Nanobody design against an HTH lysR-type domain-containing protein

The target is an HTH lysR-type domain-containing protein from Alphaproteobacteria, or possibly one domain of it.

Target sequence: MQIRHLSFFVTLAQEKHFGRAARACGVSQPTLSSAIQKLEKDLDAQLIERGQSFRGLTTDGIKVLAWGKRILDNYDLLRADLRVTCSDRKVRQRSGIQSGPLSQDHVKSPEL

Starting nanobody, numbered sequentially along the chain: EVQLVESGGGLVQPGGSLRLSCTTSTSSEIVRVTGWYRQAPGKQRELVASITSSGNTIYADSMKGRFTISRDNARNTVFLEMNNLTTEDTAVYYCNALSGPFFLPESEYWGQGTQVTVSS

Predicted starting complex, target first:
Amino acid sequence: MQIRHLSFFVTLAQEKHFGRAARACGVSQPTLSSAIQKLEKDLDAQLIERGQSFRGLTTDGIKVLAWGKRILDNYDLLRADLRVTCSDRKVRQRSGIQSGPLSQDHVKSPEL
Amino acid sequence: EVQLVESGGGLVQPGGSLRLSCTTSTSSEIVRVTGWYRQAPGKQRELVASITSSGNTIYADSMKGRFTISRDNARNTVFLEMNNLTTEDTAVYYCNALSGPFFLPESEYWGQGTQVTVSS
């Protein structure tokens, strides 16, 4: 199971529209749909009600949404914590005061 | 674009308390994480506490039990309540906001900082 696919599912549940969710995730709609299908296979559960458009979440989808939000929150907090740890173990970094895509996690921030 | 306005800093005696506020404004962005960082003279900037949009928190170990981060969604404001302050807490405190979709280039915003001075 990939955390990226979980984030796509959480976004779909919030947007309640495949097109809007794909745009919010920065991917094509086929990529979004494929990621949701892979997540469903990995979890051995149907998460969305199928149709020509978004029709809502299954019972399992509601559970995965609640857990998915908690997992993604913890992922953000982990990264926040590691920025403190990274700063502590390195010589002073270039300032992370800059806004935009160049963040405090700087030189070796993984592109995820 | 996200704008951050910090307030609540000032001079306090050891053992005292302060409450910092960070109000965010944006027309179109989703802020995922808001945090407080501080920088004392001659030191690196360090995390104090962070809070997610759903209210989950972390604290640097040295801040646990003395500092509390919270949010008021109706006012788009994140608070840092600081108790039992010591001279080691003297620093400029910065609000930070992280926005953007997961796994894409993120936008990070900083406030101008608010000075906290703990002195007898």

All structures and binding effects described here are computed predictions, not laboratory measurements.

The first round puts glutamine in place of Pro101 in the nanobody's CDR3, for a predicted gain. Proline rests against target Ala24, whereas glutamine only grazes Ala24 and Thr11 in a shifted pose. Such light contacts do not explain the gain. The Gln101 design becomes the current lead.

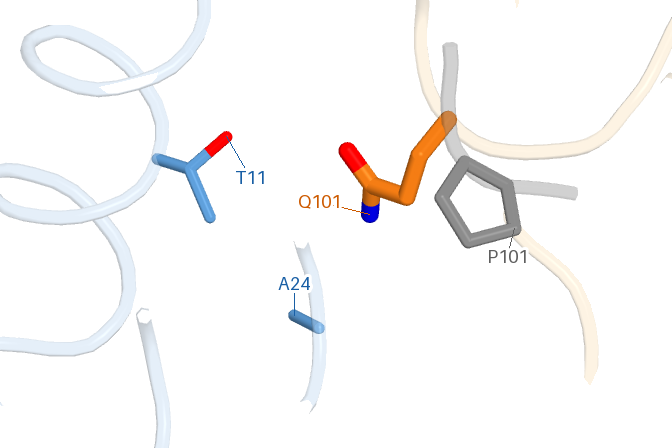
Glutamine in place of Pro101 near target Thr11 and Ala24, with the old side chain gray, the new one orange and target residues blue. Only one of the repeated predictions is pictured each time, with dashes for its possible hydrogen bonds; the text follows the consensus of the predictions, so the two can differ.

Round 2 combines asparagine in place of Val33 in CDR1 with tyrosine in place of Phe102 and leucine in place of Phe103 in CDR3. The variant is predicted to bind more weakly. Asn33 gives up most of valine's packing against target Asp76. Tyr102 gains hydrogen bonds to target Ser7 and Asp73 but leaves Tyr75, while Leu103 keeps phenylalanine's partners and adds target Leu72. Looser packing at 33 may contribute, but the effects cannot be separated.

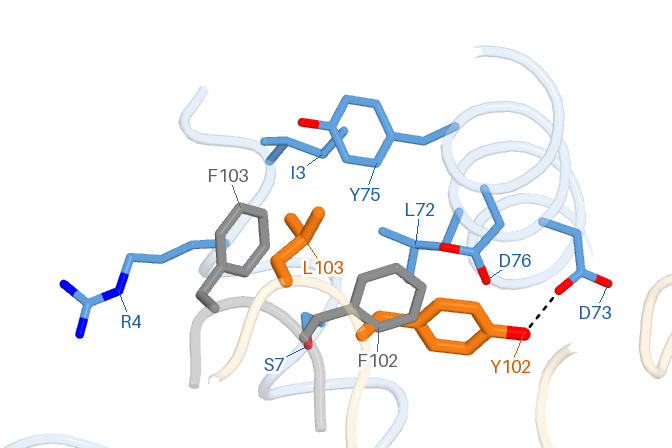
Tyrosine in place of Phe102 and leucine in place of Phe103, with target Ile3, Arg4, Ser7, Leu72, Asp73, Tyr75 and Asp76.

In round 3, aspartate in place of Glu108 in CDR3 is predicted to be neutral. Either acid forms a salt bridge with target Arg83, so chain length seems to matter little. The current lead keeps glutamate.

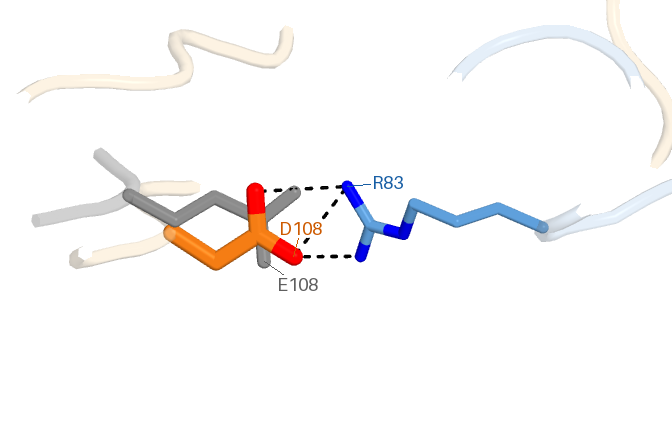
Aspartate in place of Glu108, beside target Arg83.

Round 4 tries phenylalanine in place of Leu104 in CDR3, with essentially no predicted change. Both side chains lie against target Cys25 and Gly26, so the larger ring finds no new partner. Leucine stays.

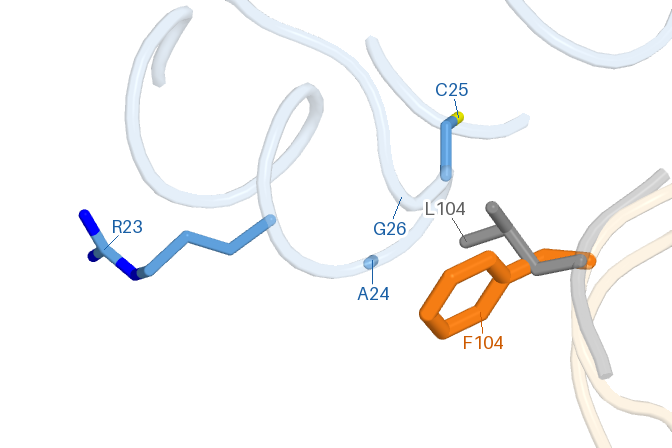
Phenylalanine in place of Leu104, with target Arg23 through Gly26.

With leucine in place of Val33 in CDR1, the round 5 design is predicted to bind more tightly. Both residues pack against target Asp76, but the pose adjusts: binder Gln101 gains a hydrogen bond to target Thr11, and binder Phe102 leaves target Ser7. The benefit may therefore be indirect. Leu33 joins the current lead.

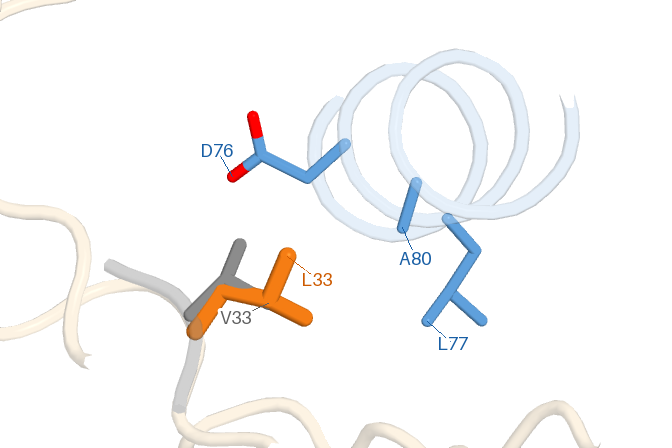
Leucine in place of Val33, near target Asp76, Leu77 and Ala80.

Round 6 introduces phenylalanine in place of Leu33 and, in CDR3, threonine in place of Leu104 and arginine in place of Pro105. The result is a predicted loss. Phe33 reaches target Ala80 as well as Asp76, and Thr104 adds a hydrogen bond to the backbone of target Cys25. Neither residue at 105 holds a lasting contact. The added contacts leave the loss unexplained, though removing proline could loosen the loop.

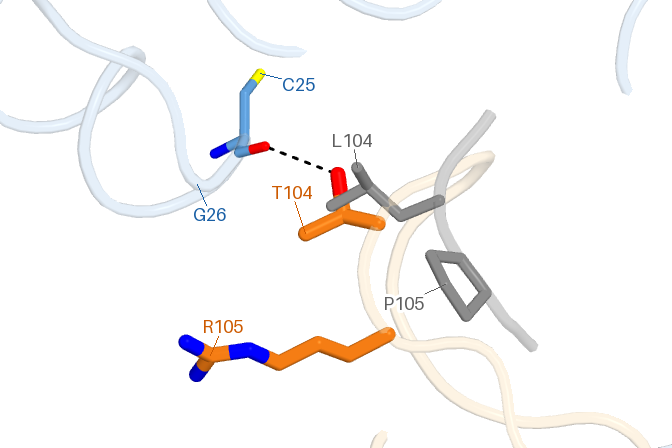
Threonine in place of Leu104 and arginine in place of Pro105, with target Cys25 and Gly26 and the old binder overlaid on the new pose.

In round 7, tryptophan in place of both Leu33 and CDR3's Asn96 is predicted to be severely damaging. In the current lead, Leu33 sits against target Asp76 and Asn96 just brushes target Arg83. The variant cannot be placed reliably on the target, so its contacts are unknown. Crowding by the bulky rings is one possible cause.

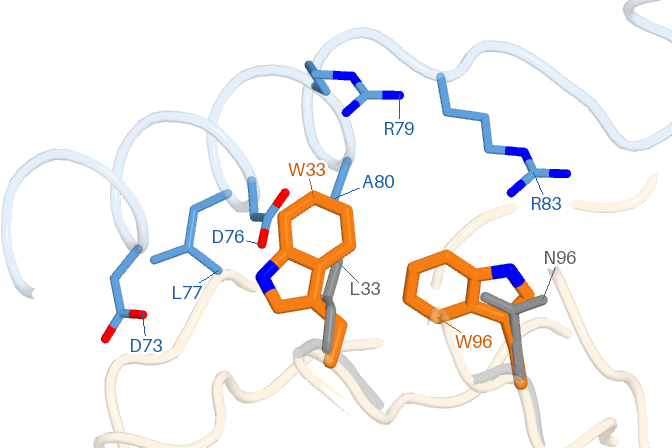
Tryptophan in place of Leu33 and Asn96, overlaid on the earlier pose, with target Asp73, Asp76, Leu77, Arg79, Ala80 and Arg83.

Round 8 brings leucine in place of Ile58 in CDR2, tyrosine in place of Phe102 and alanine in place of Glu108. Together they are predicted to be beneficial. Leu58 adds target Ala80 to its position's contacts with Leu77 and Asp81. Tyr102 retains the ring's packing, touches target Ser7 and hydrogen-bonds to target Asp76, an acid well suited to a hydroxyl partner. Ala108 forfeits the salt bridge to target Arg83, which appears dispensable in this combination. No single edit can take the credit, and all three carry forward.

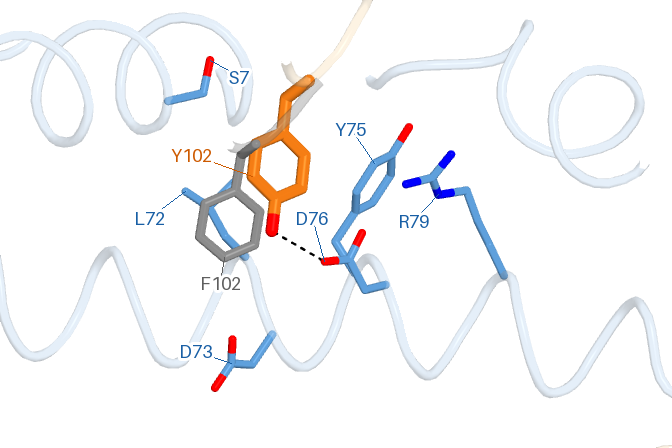
Tyrosine in place of Phe102, among target Ser7, Leu72, Asp73, Tyr75, Asp76 and Arg79.

The round 9 variant, with tyrosine in place of Leu58 and valine in place of CDR3's Tyr109, is predicted to bind worse. Tyr58 keeps target Leu77 but loses Ala80 and Asp81, and Val109 drops a faint contact with target Gly96. A flat ring may fit this helix less well than leucine does, although either edit could be responsible.

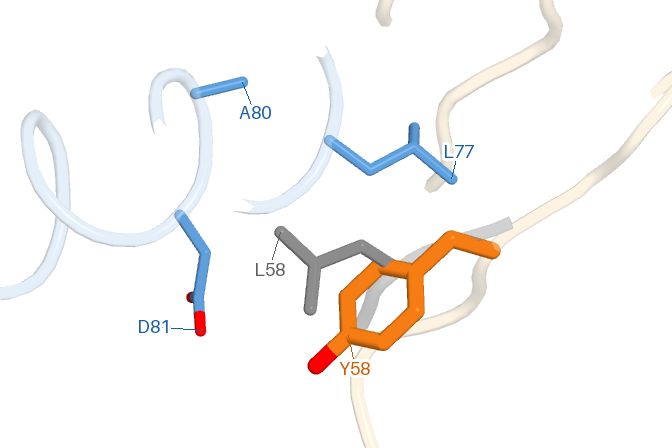
Tyrosine in place of Leu58, with target Leu77, Ala80 and Asp81.

Tyrosine in place of Asn56 in CDR2 is predicted to be advantageous in round 10. A hydrogen bond to target Asp73 gives way to packing against Asp73 and Arg70, whose long side chain can offer a ring a broad surface. In the framework, binder Tyr37 gains a hydrogen bond to target Asp88 and binder Leu47 meets target Arg83. These additions may outweigh binder Leu58 parting from target Leu77. The current lead takes Tyr56.

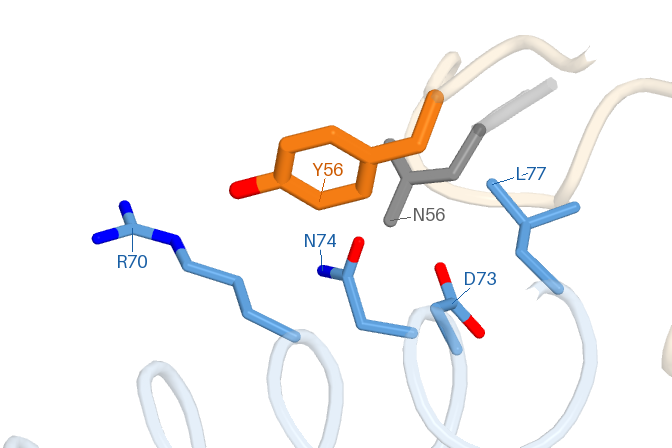
Tyrosine in place of Asn56, near target Arg70, Asp73, Asn74 and Leu77.

Round 11 pairs glycine in place of Ser54 in CDR2 with leucine in place of Ser99 in CDR3, giving a predicted loss. Ser54 hydrogen-bonds to target Asp73 through both backbone and hydroxyl, and glycine keeps only the backbone bond. Position 99 has no stable target contact before or after. The framework contacts gained in round 10 also disappear. The missing hydroxyl is a plausible cause, though it is not tested alone here.

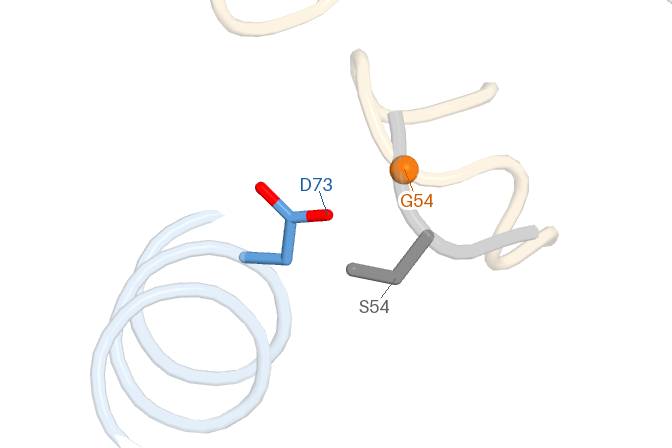
Glycine in place of Ser54, beside target Asp73.

In round 12, lysine in place of Ser54 is predicted to be strongly deleterious. Lysine keeps the backbone bond to target Asp73 and lies against Asp73 and Lys69, but the side-chain hydrogen bond and the same framework contacts are lost. It forms no salt bridge with the acid. Together with the glycine result, this suggests that a small hydroxyl suits the site better than a long, positive side chain.

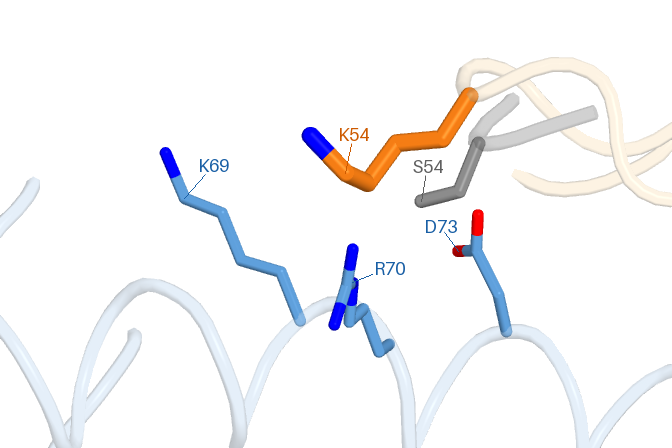
Lysine in place of Ser54, with target Lys69, Arg70 and Asp73.

Round 13 tests asparagine in place of Leu58 and tyrosine in place of CDR3's Leu98, and a large predicted loss follows. Beforehand, Leu58 covers target Ala80 and Asp81, and Leu98 leans on target Thr85. No dependable arrangement of the complex emerges afterward. The leucines' nonpolar packing may matter, but their shares are unknown.

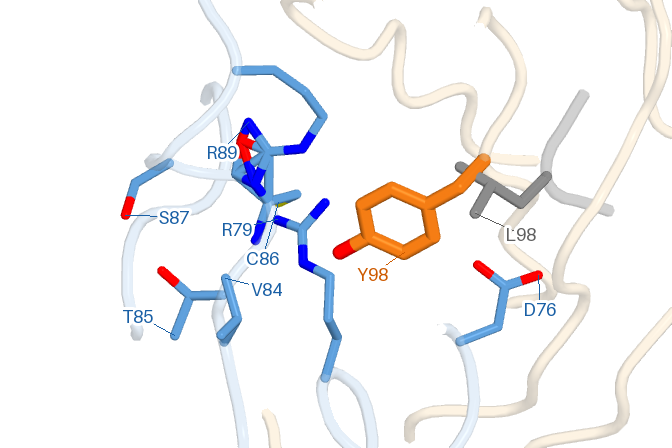
Tyrosine in place of Leu98, with target Asp76, Arg79, Val84 through Ser87, and Arg89.

With tryptophan in place of Phe103 in CDR3, the round 14 design is predicted to bind far more weakly. Phenylalanine nestles among target Ile3, Arg4 and Tyr75. Tryptophan keeps only Arg4 of these and meets target Phe8 and Cys25, and the nanobody adopts a different pose. The larger ring probably does not fit the original site between the helices.

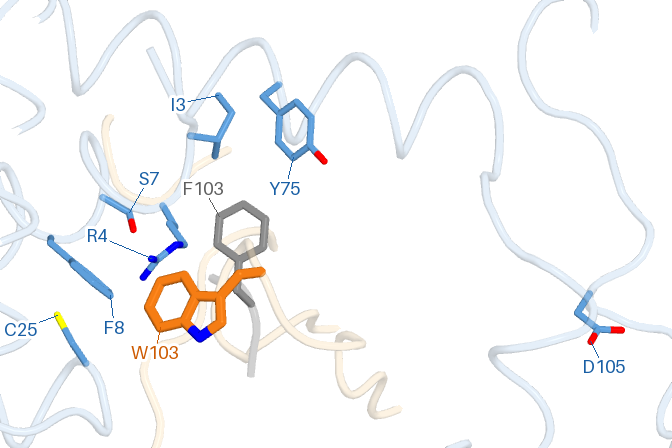
Tryptophan in place of Phe103, with target Ile3, Arg4, Ser7, Phe8, Cys25 and Tyr75.

Round 15 edits CDR2 with glutamine in place of Ser50 and proline in place of Ser53. This design is predicted to bind better and becomes the current lead. Position 50 trades a glancing contact with target Leu77 for one with Ala80, and position 53 still only skims target Asp73. These contacts explain little. Proline may stiffen the loop, and binder Leu33 settles back against target Asp76, but neither edit is tested alone.

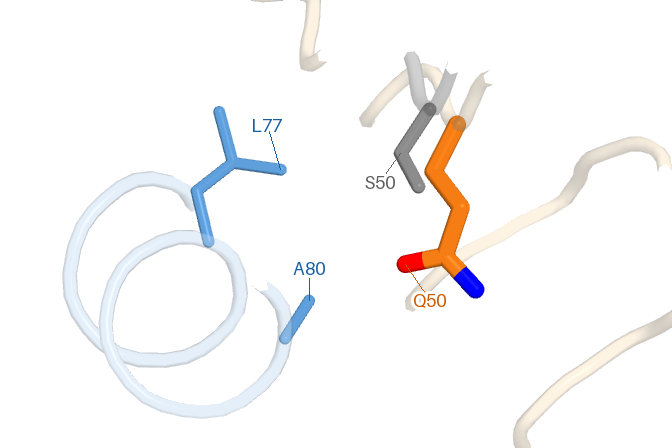
Glutamine in place of Ser50, near target Leu77 and Ala80.

In round 16, phenylalanine in place of Leu33 produces a large predicted loss. The ring extends packing from target Asp76 to Leu77 and Ala80. As the pose shifts, however, binder Tyr37 loses target Ser87 and Asp88, binder Leu47 loses target Arg83, and binder Glu106 approaches the like-charged target Asp76. Extra bulk here seems to disturb the wider interface, consistent with rounds 6 and 7.

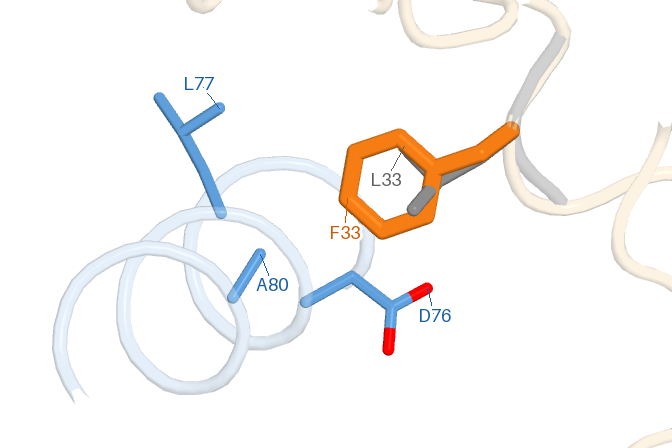
Phenylalanine in place of Leu33, with target Asp76, Leu77 and Ala80 and the old binder overlaid on the new pose.

The best design overall comes from round 15 and carries Leu33, Gln50, Pro53, Tyr56, Leu58, Gln101, Tyr102 and Ala108. It is predicted to bind far better than the starting nanobody, and its interface is modelled with confidence.

Final sequence: EVQLVESGGGLVQPGGSLRLSCTTSTSSEIVRLTGWYRQAPGKQRELVAQITPSGYTLYADSMKGRFTISRDNARNTVFLEMNNLTTEDTAVYYCNALSGQYFLPESAYWGQGTQVTVSS

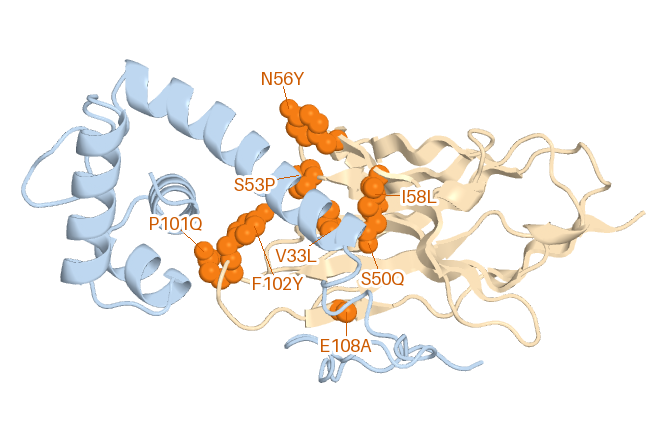
The final complex, with the target pale blue, the binder pale orange and side chains that differ from the start as orange spheres.

The predictions favor a binder that follows the target helix from Arg70 to Asp81 and gives its acids polar partners. Binder Thr52 and Ser54 offer small hydroxyls to target Asp73, while binder Arg32 and Tyr102 meet target Asp76 with a salt bridge and a hydrogen bond. Around them, the favored packing comes from tyrosine at 56, medium aliphatic side chains at 33 and 58, and phenylalanine at 103 against target Ile3, Arg4 and Tyr75. At the edges, binder Gln101 hydrogen-bonds to target Thr11, binder Glu106 pairs with target Arg79, and binder Tyr37, Leu47, Asn96 and Leu98 hold the target loop from Arg83 to Asp88.

The clearest things to avoid, by these predictions, are an aromatic ring at 33, tryptophan at 103 and lysine at 54. Glycine at 54 and tyrosine or asparagine at 58 are also suspect, though only from combined edits. Positions 104 and 108 look more permissive. A larger side chain that touches more of the target is not favored when it costs contacts elsewhere.